# An antibody Fv against an AsnC/Lrp ligand-binding domain, mutation by mutation

Target, a transcription regulator AsnC/Lrp ligand-binding domain-containing protein: MKACVLLRCRPGTYREVVKKVESMIDVKTVFPSLGRWEVVLKIEANNIRGLANAIRRLRAIEEIEFSETLIELPGAG

Starting design, an antibody Fv with residues numbered sequentially along each chain: VH: EVQLVESGGSVVQPGRALRLSCAASGISFSNNKSYWVRQAPGKGLEWLGVIRASDDKSYYADSVKGRFTISRDNSKNTLYLQMNSLRIEDTAVYYCAKPDDGDPDTDDYMVVWGQGTTVTVSS VL: QSVLTQPRSVSGSPGQSVTISCTGTSSDPRYFVDLSWYQQHPGKAPKFMIYDASKRASGVPDRFSGSKSGNTASLIISGLQAEDEADYYCSSYVPGTGWVFGGGTQLTVL

The predicted pose of the binder on its target:
């Protein structure tokens, strides 16, 4: 089960956030960006509870001000 | 009957390599994350790393990063720890652990443990 | 330094209650993610006891309970029995690091 997570970081901290999220086993891809969202990442887990756990761990990162999660529809491939 | 059994622990000299195995029965390495943990004599537990079942991506604690590699063989239902450039401080009992396949509430936790295998690094 | 701090030892008499603490390095409760407790008897593998700070694992007696407040988690053992003499470890997931264990607490039953 997959989700896309969009992060806005505290000013000047996006590199630190990238470093932390790259080390998380559920994170497949990390893409720093310019604009409204400073870090875009993909997460993968076995089920919806695993996704919820991964999101909770992301939200434990102090430097993240806002996040939005887009969950993949089952069977979309 | 759910069981994990580690093997391959021995006495080796510093700088050598050693491969540990963890055989599973009643539970599968193909369904969830799998972990290695060690415990030096008289010391606490130290988490070493994890392998993800879907694509074999792995992540390691800083103490072993670059020297240890976790892998698995689904056809044998076996998890491996390849330990290179062994040091005296790698002397420990090594455990494999994983979540229970049947309980999503405890996903990601170290629920099922093997009995451990002892590695001694000495000259 | 360990991210999770536990007392080195605690003791109690049979039938009493004891509390084993586990203190994180941050006052933000979000840093206590997936908090769990493990029991280890000498020469044995760790046994999974408590998860999500307060939920008992399957087969664990209800005299074992867990709680969390702020940056401190507690394992509470009521009705202490001789077989409870063991080492106890807390564990948590730390973003950027992975799973970490506390230093362990030796429980002696007098």
């Amino acid at each position: 089960m997959k989700a896309c997570v969009l992060l806005r970081c505290r000013p000047g901290t996006y590199r630190e956030v990238v470093k932390k999220v790259e080390s998380m086993i559920d994170v497949k891809t990390v893409f720093p960006s310019l604009g409204r969202w400073e870090v875009v990442l993909k997460i993968e887990a076995n089920n919806i509870r695993g996704l919820a756990n991964a999101i909770r761990r992301l939200r434990a990162i102090e430097e993240i001000e806002f996040s939005e999660t887009l969950i993949e529809l089952p069977g979309a491939g | 009957e759910v069981q994990l059994v580690e093997s391959g622990g021995s006495v080796v000299q510093p700088g050598r390599a050693l491969r540990l195995s963890c055989a599973a029965s009643g539970i599968s390495f193909s369904n969830n994350k799998s972990y290695w943990v060690r415990q030096a004599p008289g010391k606490g537990l130290e988490w070493l790393g994890v392998i993800r079942a879907s694509d074999d991506k792995s992540y390691y604690a800083d103490s072993v990063k670059g020297r240890f590699t976790i892998s698995r063989d689904n056809s044998k239902n076996t998890l491996y720890l390849q330990m290179n450039s062994l040091r005296i401080e790698d002397t420990a009992v090594y455990y494999c652990a994983k979540p229970d396949d049947g309980d999503p509430d405890t996903d990601d936790y170290m629920v099922v443990w093997g009995q451990g295998t002892t590695v001694t690094v000495s000259s | 330094q360990s991210v999770l701090t536990q007392p080195r030892s605690v003791s109690g008499s049979p039938g009493q209650s004891v509390t084993i603490s586990c203190t994180g390095t941050s006052s933000d409760p979000r840093y206590f993610v997936d908090l769990s407790w493990y029991q280890q008897h000498p020469g044995k593998a760790p046994k999974f006891m408590i998860y999500d700070a307060s939920k008992r694992a399957s087969g664990v007696p209800d005299r074992f309970s867990g709680s969390k407040s702020g940056n401190t988690a507690s394992l509470i053992i009521s009705g202490l029995q001789a077989e409870d003499e063991a080492d106890y470890y807390c564990s948590s997931y730390v973003p950027g690091t992975g799973w970490v264990f506390g230093g362990g607490t030796q429980l002696t039953v007098l």

The structures and the binding outcomes described here all come from a structure prediction model; none of them has been measured.

## 1. Light-chain Y93I

The first candidate changes one residue in CDR-L3 of the starting design, light-chain Y93I, and its predicted affinity decreases greatly. In the starting design, light-chain Tyr93 lies against the target's Arg57. With isoleucine there, the model no longer settles on a reliable arrangement, so the new contacts cannot be read. A likely reason is the loss of the aromatic ring, a flat surface that suits the side chain of an arginine. The starting design remains the running best.

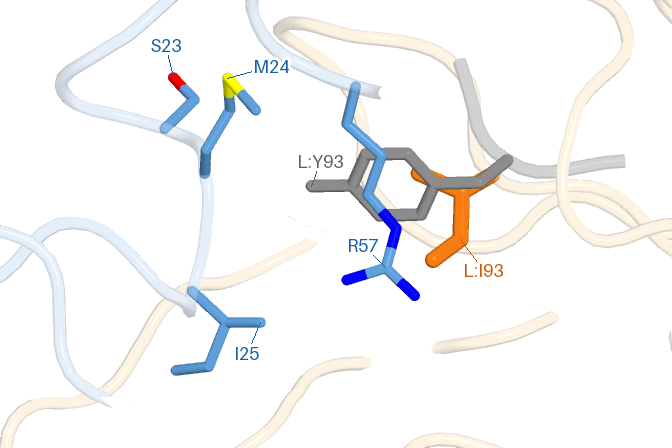
Close-up of light-chain Y93I, with the old side chain in gray, the new one in orange, and target residues Ser23, Met24, Ile25 and Arg57 in blue. Here and below, any dashes link polar atoms that lie close in one sampled model; the discussion ignores those that don't recur across predictions.

## 2. Light-chain R30D

Light-chain R30D, in CDR-L1, is predicted to be harmless: binding is about the same as before. Light-chain Arg30 starts with a side-chain hydrogen bond to the backbone of the target's Arg59 and rests against Ala60. Asp30 gives up the hydrogen bond and keeps only a marginal contact with Ala60. Since losing these contacts costs nothing noticeable in the prediction, they probably contribute little in this design. The mutation is not carried forward.

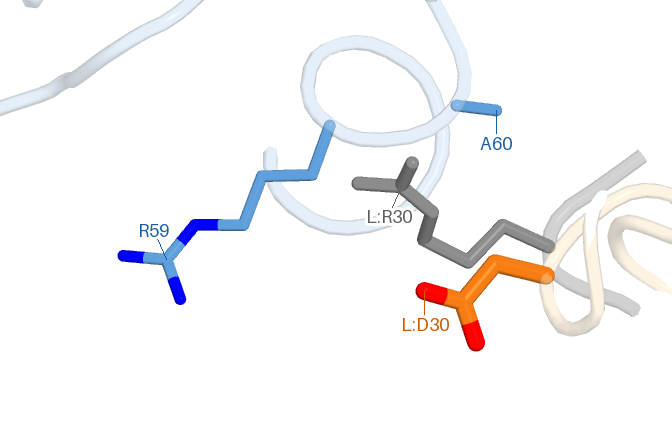
Close-up of light-chain R30D, with target residues Arg59 and Ala60.

## 3. Heavy-chain G102Y / light-chain Y31K

This candidate pairs heavy-chain G102Y, in CDR-H3, with light-chain Y31K, in CDR-L1, and predicted binding is unchanged. Residue 102 has no lasting contact with the target either as glycine or as tyrosine. Position 31 changes more: Tyr31 only grazes the target's Ala60, whereas Lys31 forms a salt bridge with Glu62, packs against Ala60 and Glu62, and hydrogen-bonds to the backbone of Ala60. Elsewhere, heavy-chain Asn31 and Asp107 lose their hydrogen bonds to the target's Asn46 and Asn47. The gains and losses may offset each other, though the pair cannot be separated. The starting design stays in place.

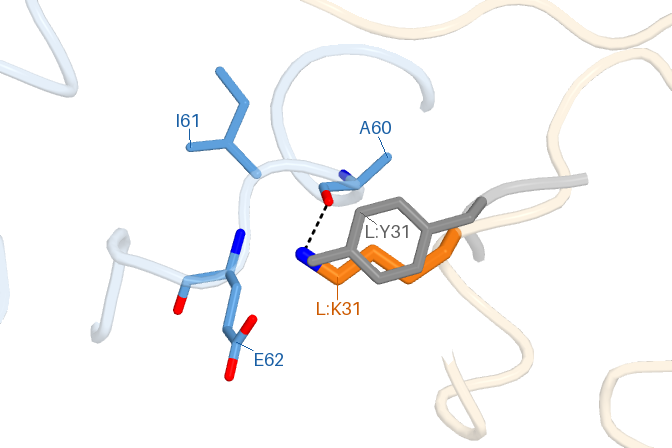
Close-up of light-chain Y31K, with target residues Ala60, Ile61 and Glu62.

## 4. Heavy-chain R52W / heavy-chain D108S / light-chain D34Y

Three mutations arrive together here, heavy-chain R52W in CDR-H2, heavy-chain D108S in CDR-H3 and light-chain D34Y in CDR-L1, and the combination is predicted to be very harmful. Heavy-chain Arg52 packs on the target's Ile25 and hydrogen-bonds to its backbone, although it also sits near the like-charged Lys28. Heavy-chain Asp108 pairs with Arg57, and light-chain Asp34 with Arg56 and Arg57. The model finds no dependable pose for the new side chains. Removing two negative charges that face target arginines is a plausible part of the damage, but no single mutation can be blamed. None is kept.

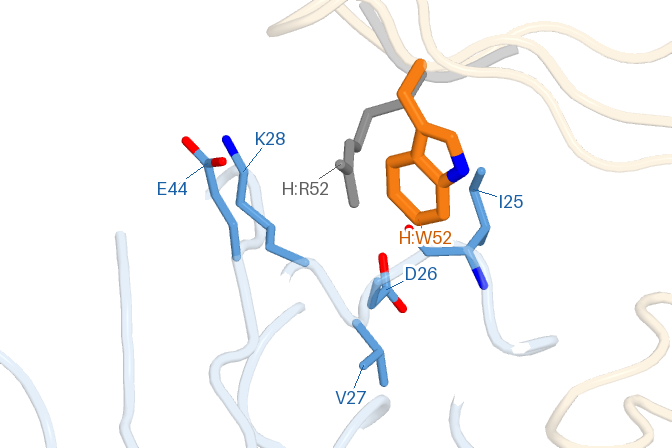
Close-up of heavy-chain R52W, laid onto the earlier design's pose, with target residues Ile25, Asp26, Val27, Lys28 and Glu44.

## 5. Heavy-chain P104Y / light-chain P95K

With heavy-chain P104Y in CDR-H3 and light-chain P95K in CDR-L3, predicted affinity falls a long way. Heavy-chain Pro104 has only light contact with the target's Asn47 and Arg49, while light-chain Pro95 packs on Ile61. The altered complex is not predicted with confidence, so neither replacement's contacts can be described. Putting a charged lysine where a proline meets a greasy isoleucine may well be unfavorable, but the tyrosine could also contribute. The starting design is still the running best.

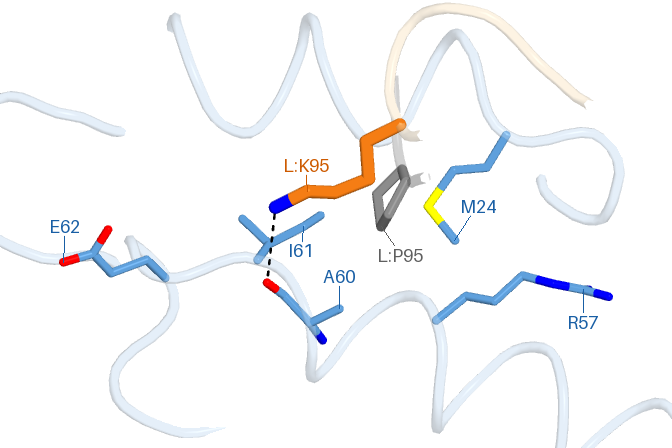
Close-up of light-chain P95K, with target residues Met24, Arg57, Ala60, Ile61 and Glu62.

## 6. Heavy-chain D107L

Heavy-chain D107L, a single mutation in CDR-H3, is predicted to be harmful, though less severely than the previous candidate. Heavy-chain Asp107 hydrogen-bonds to the target's Asn47. Leucine's side chain cannot form hydrogen bonds, and the model offers no trustworthy view of where it goes. The likely problem is a nonpolar side chain in a polar, asparagine-lined spot. The aspartate stays.

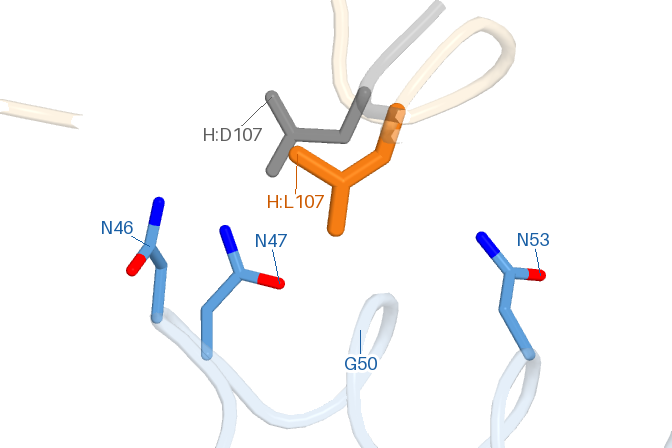
Close-up of heavy-chain D107L, with target residues Asn46, Asn47, Gly50 and Asn53.

## 7. Heavy-chain P104D / D105Y / D108H

Three CDR-H3 mutations, heavy-chain P104D, D105Y and D108H, are made at once, and predicted binding is improved. Asp104 hydrogen-bonds to the target's Asn47, which Pro104 only brushed. Tyr105 replaces a salt bridge to Arg49 with a hydrogen bond and packing on the same residue. His108 still packs on Arg57 but gives up Asp108's salt bridge, along with its closeness to the like-charged Asp26.

In the light chain, Pro95 now packs on Met24 and Gly96 makes a backbone-to-backbone hydrogen bond with Lys20. The hydrogen bonds from heavy-chain Asn31 and Asp107 disappear. Easing the repulsion near Asp26 may help, but the gain belongs to the trio. All three mutations are carried forward in the new running best.

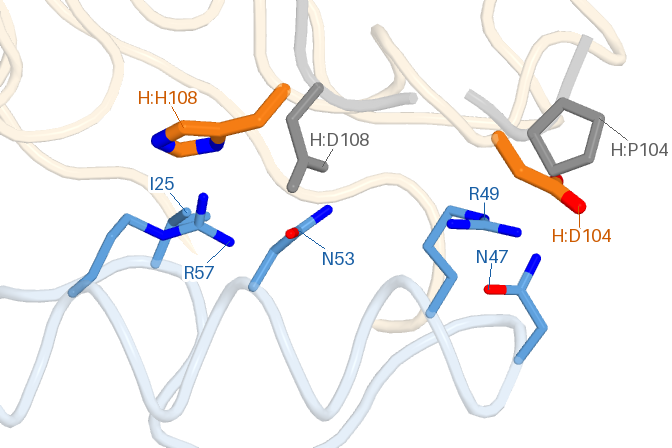
Close-up of heavy-chain D108H and P104D, with target residues Ile25, Asn47, Arg49, Asn53 and Arg57.

## 8. Heavy-chain K33Y / Y105D / H108G

The next candidate combines heavy-chain K33Y, in CDR-H1, with Y105D and H108G, in CDR-H3; predicted affinity drops steeply. Y105D restores the starting residue at that position, while H108G introduces a residue with no side chain to speak of. In the running best, heavy-chain Lys33 packs on the target's Ile25, Tyr105 packs on and hydrogen-bonds to Arg49, and His108 packs on Arg57. No reliable pose shows what replaces them. Losing two ring-bearing side chains beside target arginines could explain much of the fall, but the share of each mutation is unknown. The running best is unchanged.

## 9. Light-chain R30N

Light-chain R30N returns to CDR-L1, now in the new background, and predicted binding is reduced. Arg30 makes only loose contact here with the target's Arg59 and Ala60, and Asn30 keeps just the touch on Ala60. The clearer change lies elsewhere, where light-chain Gly96 loses its backbone hydrogen bond with Lys20. The local contacts do not fully explain the result. Arg30 is retained.

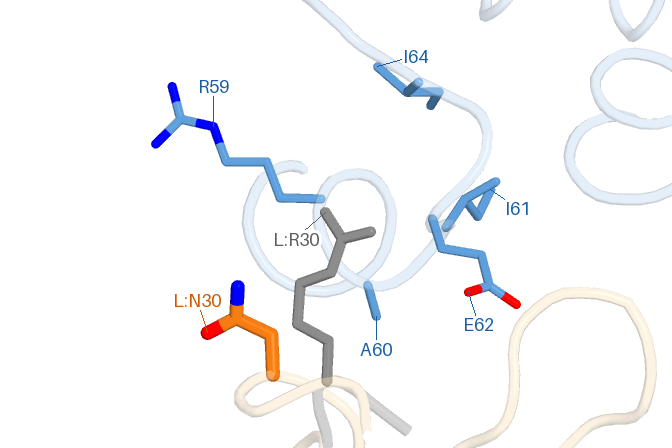
Close-up of light-chain R30N, with target residues Arg59, Ala60, Ile61, Glu62 and Ile64.

## 10. Heavy-chain N31D / light-chain Y93F

Heavy-chain N31D, in CDR-H1, and light-chain Y93F, in CDR-L3, are tested together, and predicted affinity increases. Heavy-chain Asn31 barely reached the target's Asn46, and Asp31 has no steady contact. Light-chain Phe93 packs on Met24 and Arg57, just as Tyr93 did.

The visible differences are in CDR-H2. Heavy-chain Lys57 now packs on Ile25 and hydrogen-bonds to the backbone of Val27, replacing a similar bond from Arg52, and Tyr59 shifts its packing from Ile25 to Glu22. Light-chain Pro95 loses its contact with Met24. These trades do not show which mutation matters. Both enter the running best.

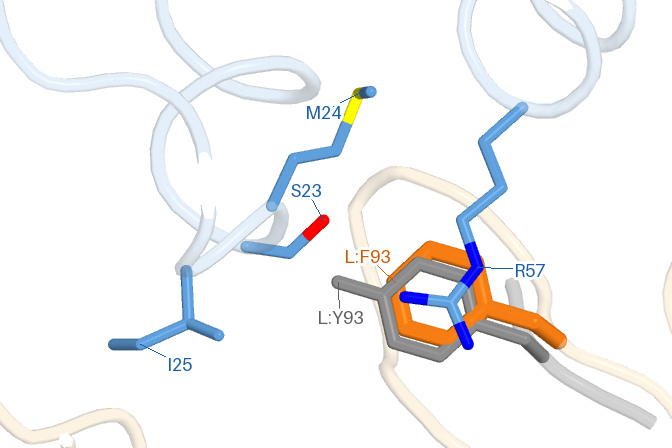
Close-up of light-chain Y93F, with target residues Ser23, Met24, Ile25 and Arg57.

## 11. Heavy-chain K57I / light-chain R30Y

This candidate joins heavy-chain K57I, in CDR-H2, to light-chain R30Y, in CDR-L1, and is predicted to bind far more weakly. Heavy-chain Lys57 packs on the target's Ile25 and hydrogen-bonds to the backbone of Val27; light-chain Arg30 only skims Arg59, Ala60 and Ile64. The model gives no firm pose for the pair. Isoleucine's side chain cannot replace the lysine's hydrogen bond, which may be a major cost, though the tyrosine's effect remains unseparated. Neither mutation is kept.

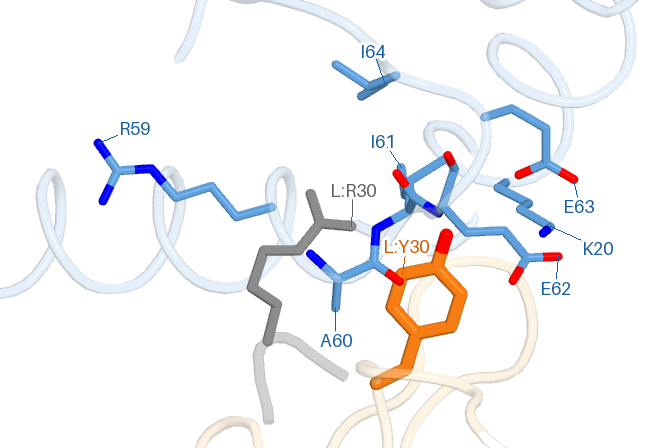
Close-up of light-chain R30Y, laid onto the earlier design's pose, with target residues Lys20, Arg59, Ala60, Ile61, Glu62, Glu63 and Ile64.

## 12. Light-chain F93Y

Light-chain F93Y puts the original tyrosine back while heavy-chain Asp31 stays, and the reversal is predicted to be strongly harmful. This isolates position 93: with Asp31 present, phenylalanine is much preferred.

Tyr93 still packs on the target's Met24 and Arg57, so its own contacts do not account for the fall. Around it, heavy-chain Lys57 loses both its packing on Ile25 and its hydrogen bond to the backbone of Val27, and His108 loses a hydrogen bond to Asn53. New contacts from heavy-chain Ser54 to Lys28, heavy-chain Tyr59 to the backbone of Glu22 and light-chain Pro95 to Met24 do not compensate. The added hydroxyl may be unwelcome beside Met24. Phe93 stays.

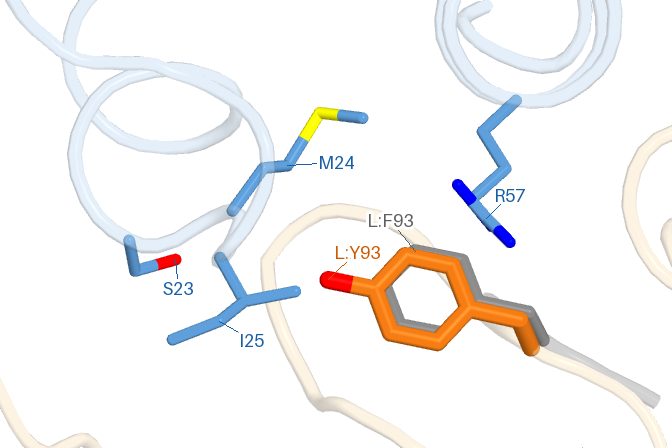
Close-up of light-chain F93Y, with target residues Ser23, Met24, Ile25 and Arg57.

## 13. Heavy-chain Y59F / light-chain V94Y

Heavy-chain Y59F, in CDR-H2, is combined with light-chain V94Y, in CDR-L3, and predicted affinity falls heavily. Heavy-chain Tyr59 packs on the target's Glu22 and Ser23; Phe59 keeps only Ser23. Light-chain Val94 touches Ser23 lightly, and Tyr94 has no lasting contact.

His108 of the heavy chain also trades its contacts with Asn53 for a hydrogen bond to Arg57, and light-chain Val33 leaves Ala60. New contacts from heavy-chain Arg52 and light-chain Pro95 do not rescue the candidate. Loss of the tyrosine's polar hydroxyl near Glu22 may matter, but the two mutations are not separated. The running best holds.

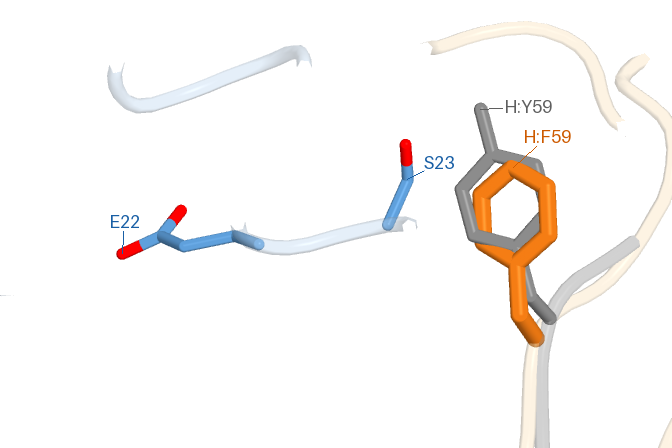
Close-up of heavy-chain Y59F, with target residues Glu22 and Ser23.

## 14. Heavy-chain A53G / light-chain F93Y

Here heavy-chain A53G, in CDR-H2, accompanies a second test of light-chain F93Y, and the pair is predicted to be severely harmful. Heavy-chain residue 53 has no steady target contact before or after. Light-chain Tyr93 keeps its packing on the target's Arg57 but loses Met24.

As with F93Y alone, heavy-chain Lys57 lets go of Ile25 and Val27, and His108 loses its hydrogen bond to Asn53. The result fits a cost from tyrosine at position 93, leaving the effect of A53G unknown. Neither mutation is adopted.

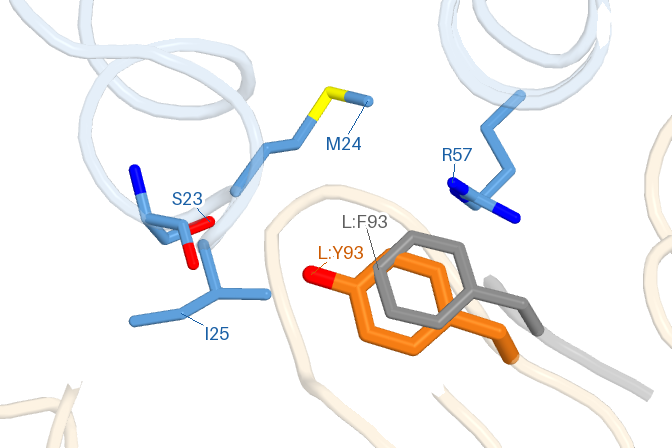
Close-up of light-chain F93Y, with target residues Ser23, Met24, Ile25 and Arg57.

## 15. Heavy-chain Y59T

Heavy-chain Y59T, on its own in CDR-H2, sharply reduces predicted binding. Thr59 still packs on the target's Ser23 but no longer reaches Glu22. Light-chain Gly96 loses its backbone hydrogen bonds to Lys20 and Ser23, and heavy-chain His108 swaps Asn53 for Arg57. Heavy-chain Lys57 now bonds to the backbone of Glu22, without restoring the prediction. Threonine keeps a hydroxyl but lacks the size and ring of tyrosine, which probably explains the lost reach. Tyr59 remains.

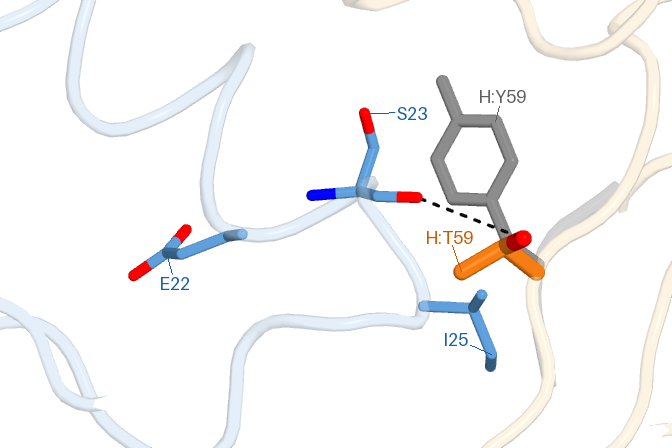
Close-up of heavy-chain Y59T, with target residues Glu22, Ser23 and Ile25.

## 16. Heavy-chain R52L / heavy-chain Y105M / light-chain D34N

Heavy-chain R52L in CDR-H2, heavy-chain Y105M in CDR-H3 and light-chain D34N in CDR-L1 form the next candidate, whose predicted affinity is far lower. Heavy-chain Arg52 packs on the target's Ile25 and bonds to its backbone, Tyr105 packs on and bonds to Arg49, and light-chain Asp34 has a salt bridge with Arg57 and a hydrogen bond to Asn53. The replacements have no reliable pose. Asparagine is neutral and cannot keep the salt bridge, a probable cost, but the three effects remain entangled. All are set aside.

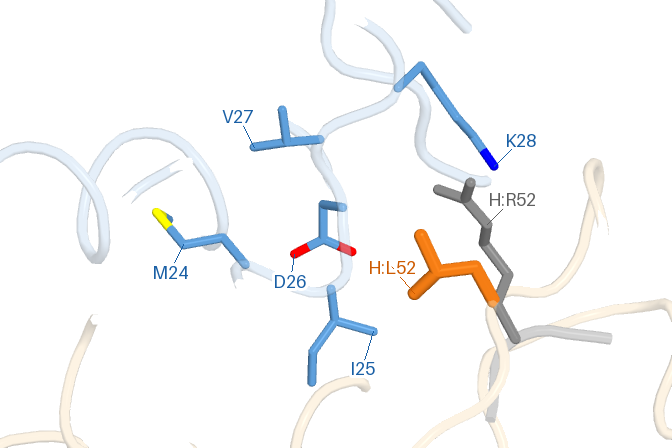
Close-up of heavy-chain R52L, with target residues Met24, Ile25, Asp26, Val27 and Lys28.

## 17. Heavy-chain R52P / light-chain D34S / light-chain T97A

Heavy-chain R52P, light-chain D34S and light-chain T97A, the last in CDR-L3, are together predicted to be highly harmful. The first two remove the same Arg52 and Asp34 contacts as before, while light-chain Thr97 merely grazes the target's Ser23. Again the model commits to no clear arrangement. Serine, like asparagine, lacks the negative charge that pairs with Arg57, which likely contributes. The running best is unaltered.

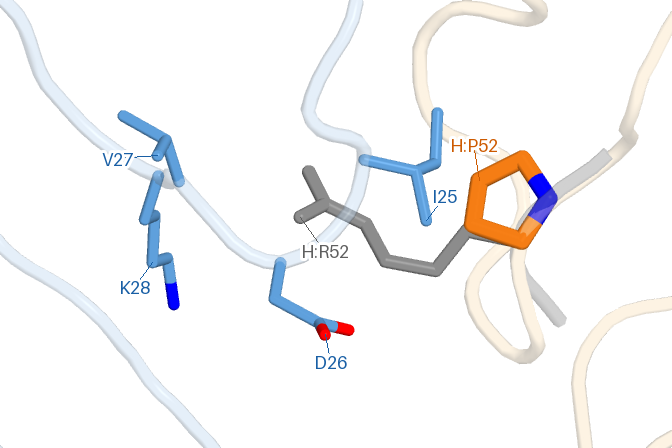
Close-up of heavy-chain R52P, laid onto the earlier design's pose, with target residues Ile25, Asp26, Val27 and Lys28.

## 18. Heavy-chain R52S

Heavy-chain R52S changes that CDR-H2 position alone, and it is predicted to be helpful. Ser52 gives up Arg52's packing on the target's Ile25 and the hydrogen bond to its backbone, and instead hydrogen-bonds to Lys28.

Other contacts appear as well: heavy-chain Asp31 bonds through its backbone to Asn46, Asp107 bonds to Asn53, and light-chain Phe93 also packs on Ser23. Light-chain Tyr31 loses its packing on Ala60. A small, polar, uncharged residue probably suits the neighborhood of Lys28 better than a positive arginine. R52S joins the running best.

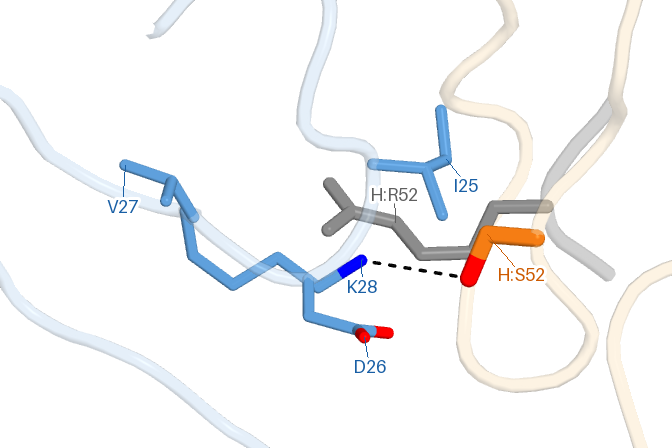
Close-up of heavy-chain R52S, with target residues Ile25, Asp26, Val27 and Lys28.

## The final design

The last candidate is the overall best, with predicted affinity far above that of the starting design. It carries heavy-chain N31D, R52S, P104D, D105Y and D108H, and light-chain Y93F.

Final design: VH: EVQLVESGGSVVQPGRALRLSCAASGISFSDNKSYWVRQAPGKGLEWLGVISASDDKSYYADSVKGRFTISRDNSKNTLYLQMNSLRIEDTAVYYCAKPDDGDDYTDHYMVVWGQGTTVTVSS VL: QSVLTQPRSVSGSPGQSVTISCTGTSSDPRYFVDLSWYQQHPGKAPKFMIYDASKRASGVPDRFSGSKSGNTASLIISGLQAEDEADYYCSSFVPGTGWVFGGGTQLTVL

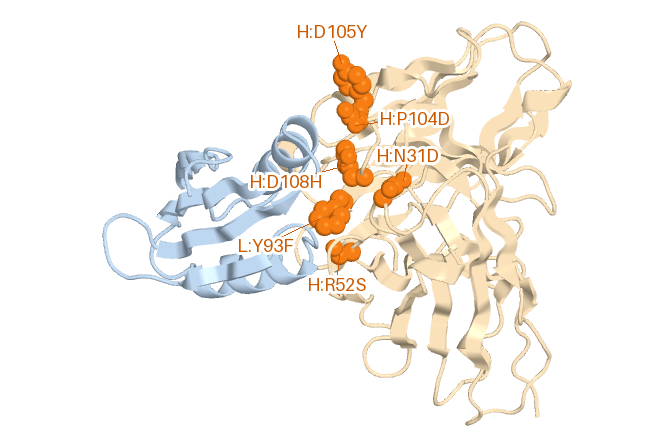
The whole final complex, with the target in pale blue, the binder in pale orange, and the side chains that differ from the start as orange spheres.

## What this target wants from a binder

The predictions favor an aromatic, nonpolar side chain at light-chain position 93, against the target's Met24 and Arg57. Phenylalanine beats tyrosine in the improved background, and isoleucine fares badly in the starting one.

In CDR-H2, they favor tyrosine at heavy-chain position 59, reaching Glu22 and Ser23. Threonine alone is very costly, and phenylalanine fails in company with another mutation. At position 52, beside Lys28, a small polar serine is preferred to arginine; tryptophan, leucine and proline appear only in failing combinations, so their own effects are uncertain. Lys57 appears worth keeping for its contacts with Ile25 and Val27, though its only replacement was tested in a pair.

In CDR-H3, Asp107 is better than leucine near the target's asparagines. Asp104, Tyr105 and His108 succeed as a set around Arg49, Asn53 and Arg57, with no evidence for ranking them individually.

In the light chain, a negative charge at position 34 looks valuable opposite Arg57, since every candidate that removes it does much worse, always alongside other mutations. Pro95, against Ala60 and Ile61, is best left nonpolar, with the same caution. Arg30 is more forgiving: aspartate is harmless in the starting design, but asparagine is harmful in a later one.

Heavy-chain Val50 and Asp55, which meet Ile25 and Lys28, and light-chain Val33 and Gly96 also belong to the final interface, but were never varied, so their importance is inferred from contacts alone. Overall, the predictions advise against placing greasy side chains in the polar CDR-H3 contacts, removing negative charge facing Arg57, or trimming the aromatic residues that reach Glu22 and Met24.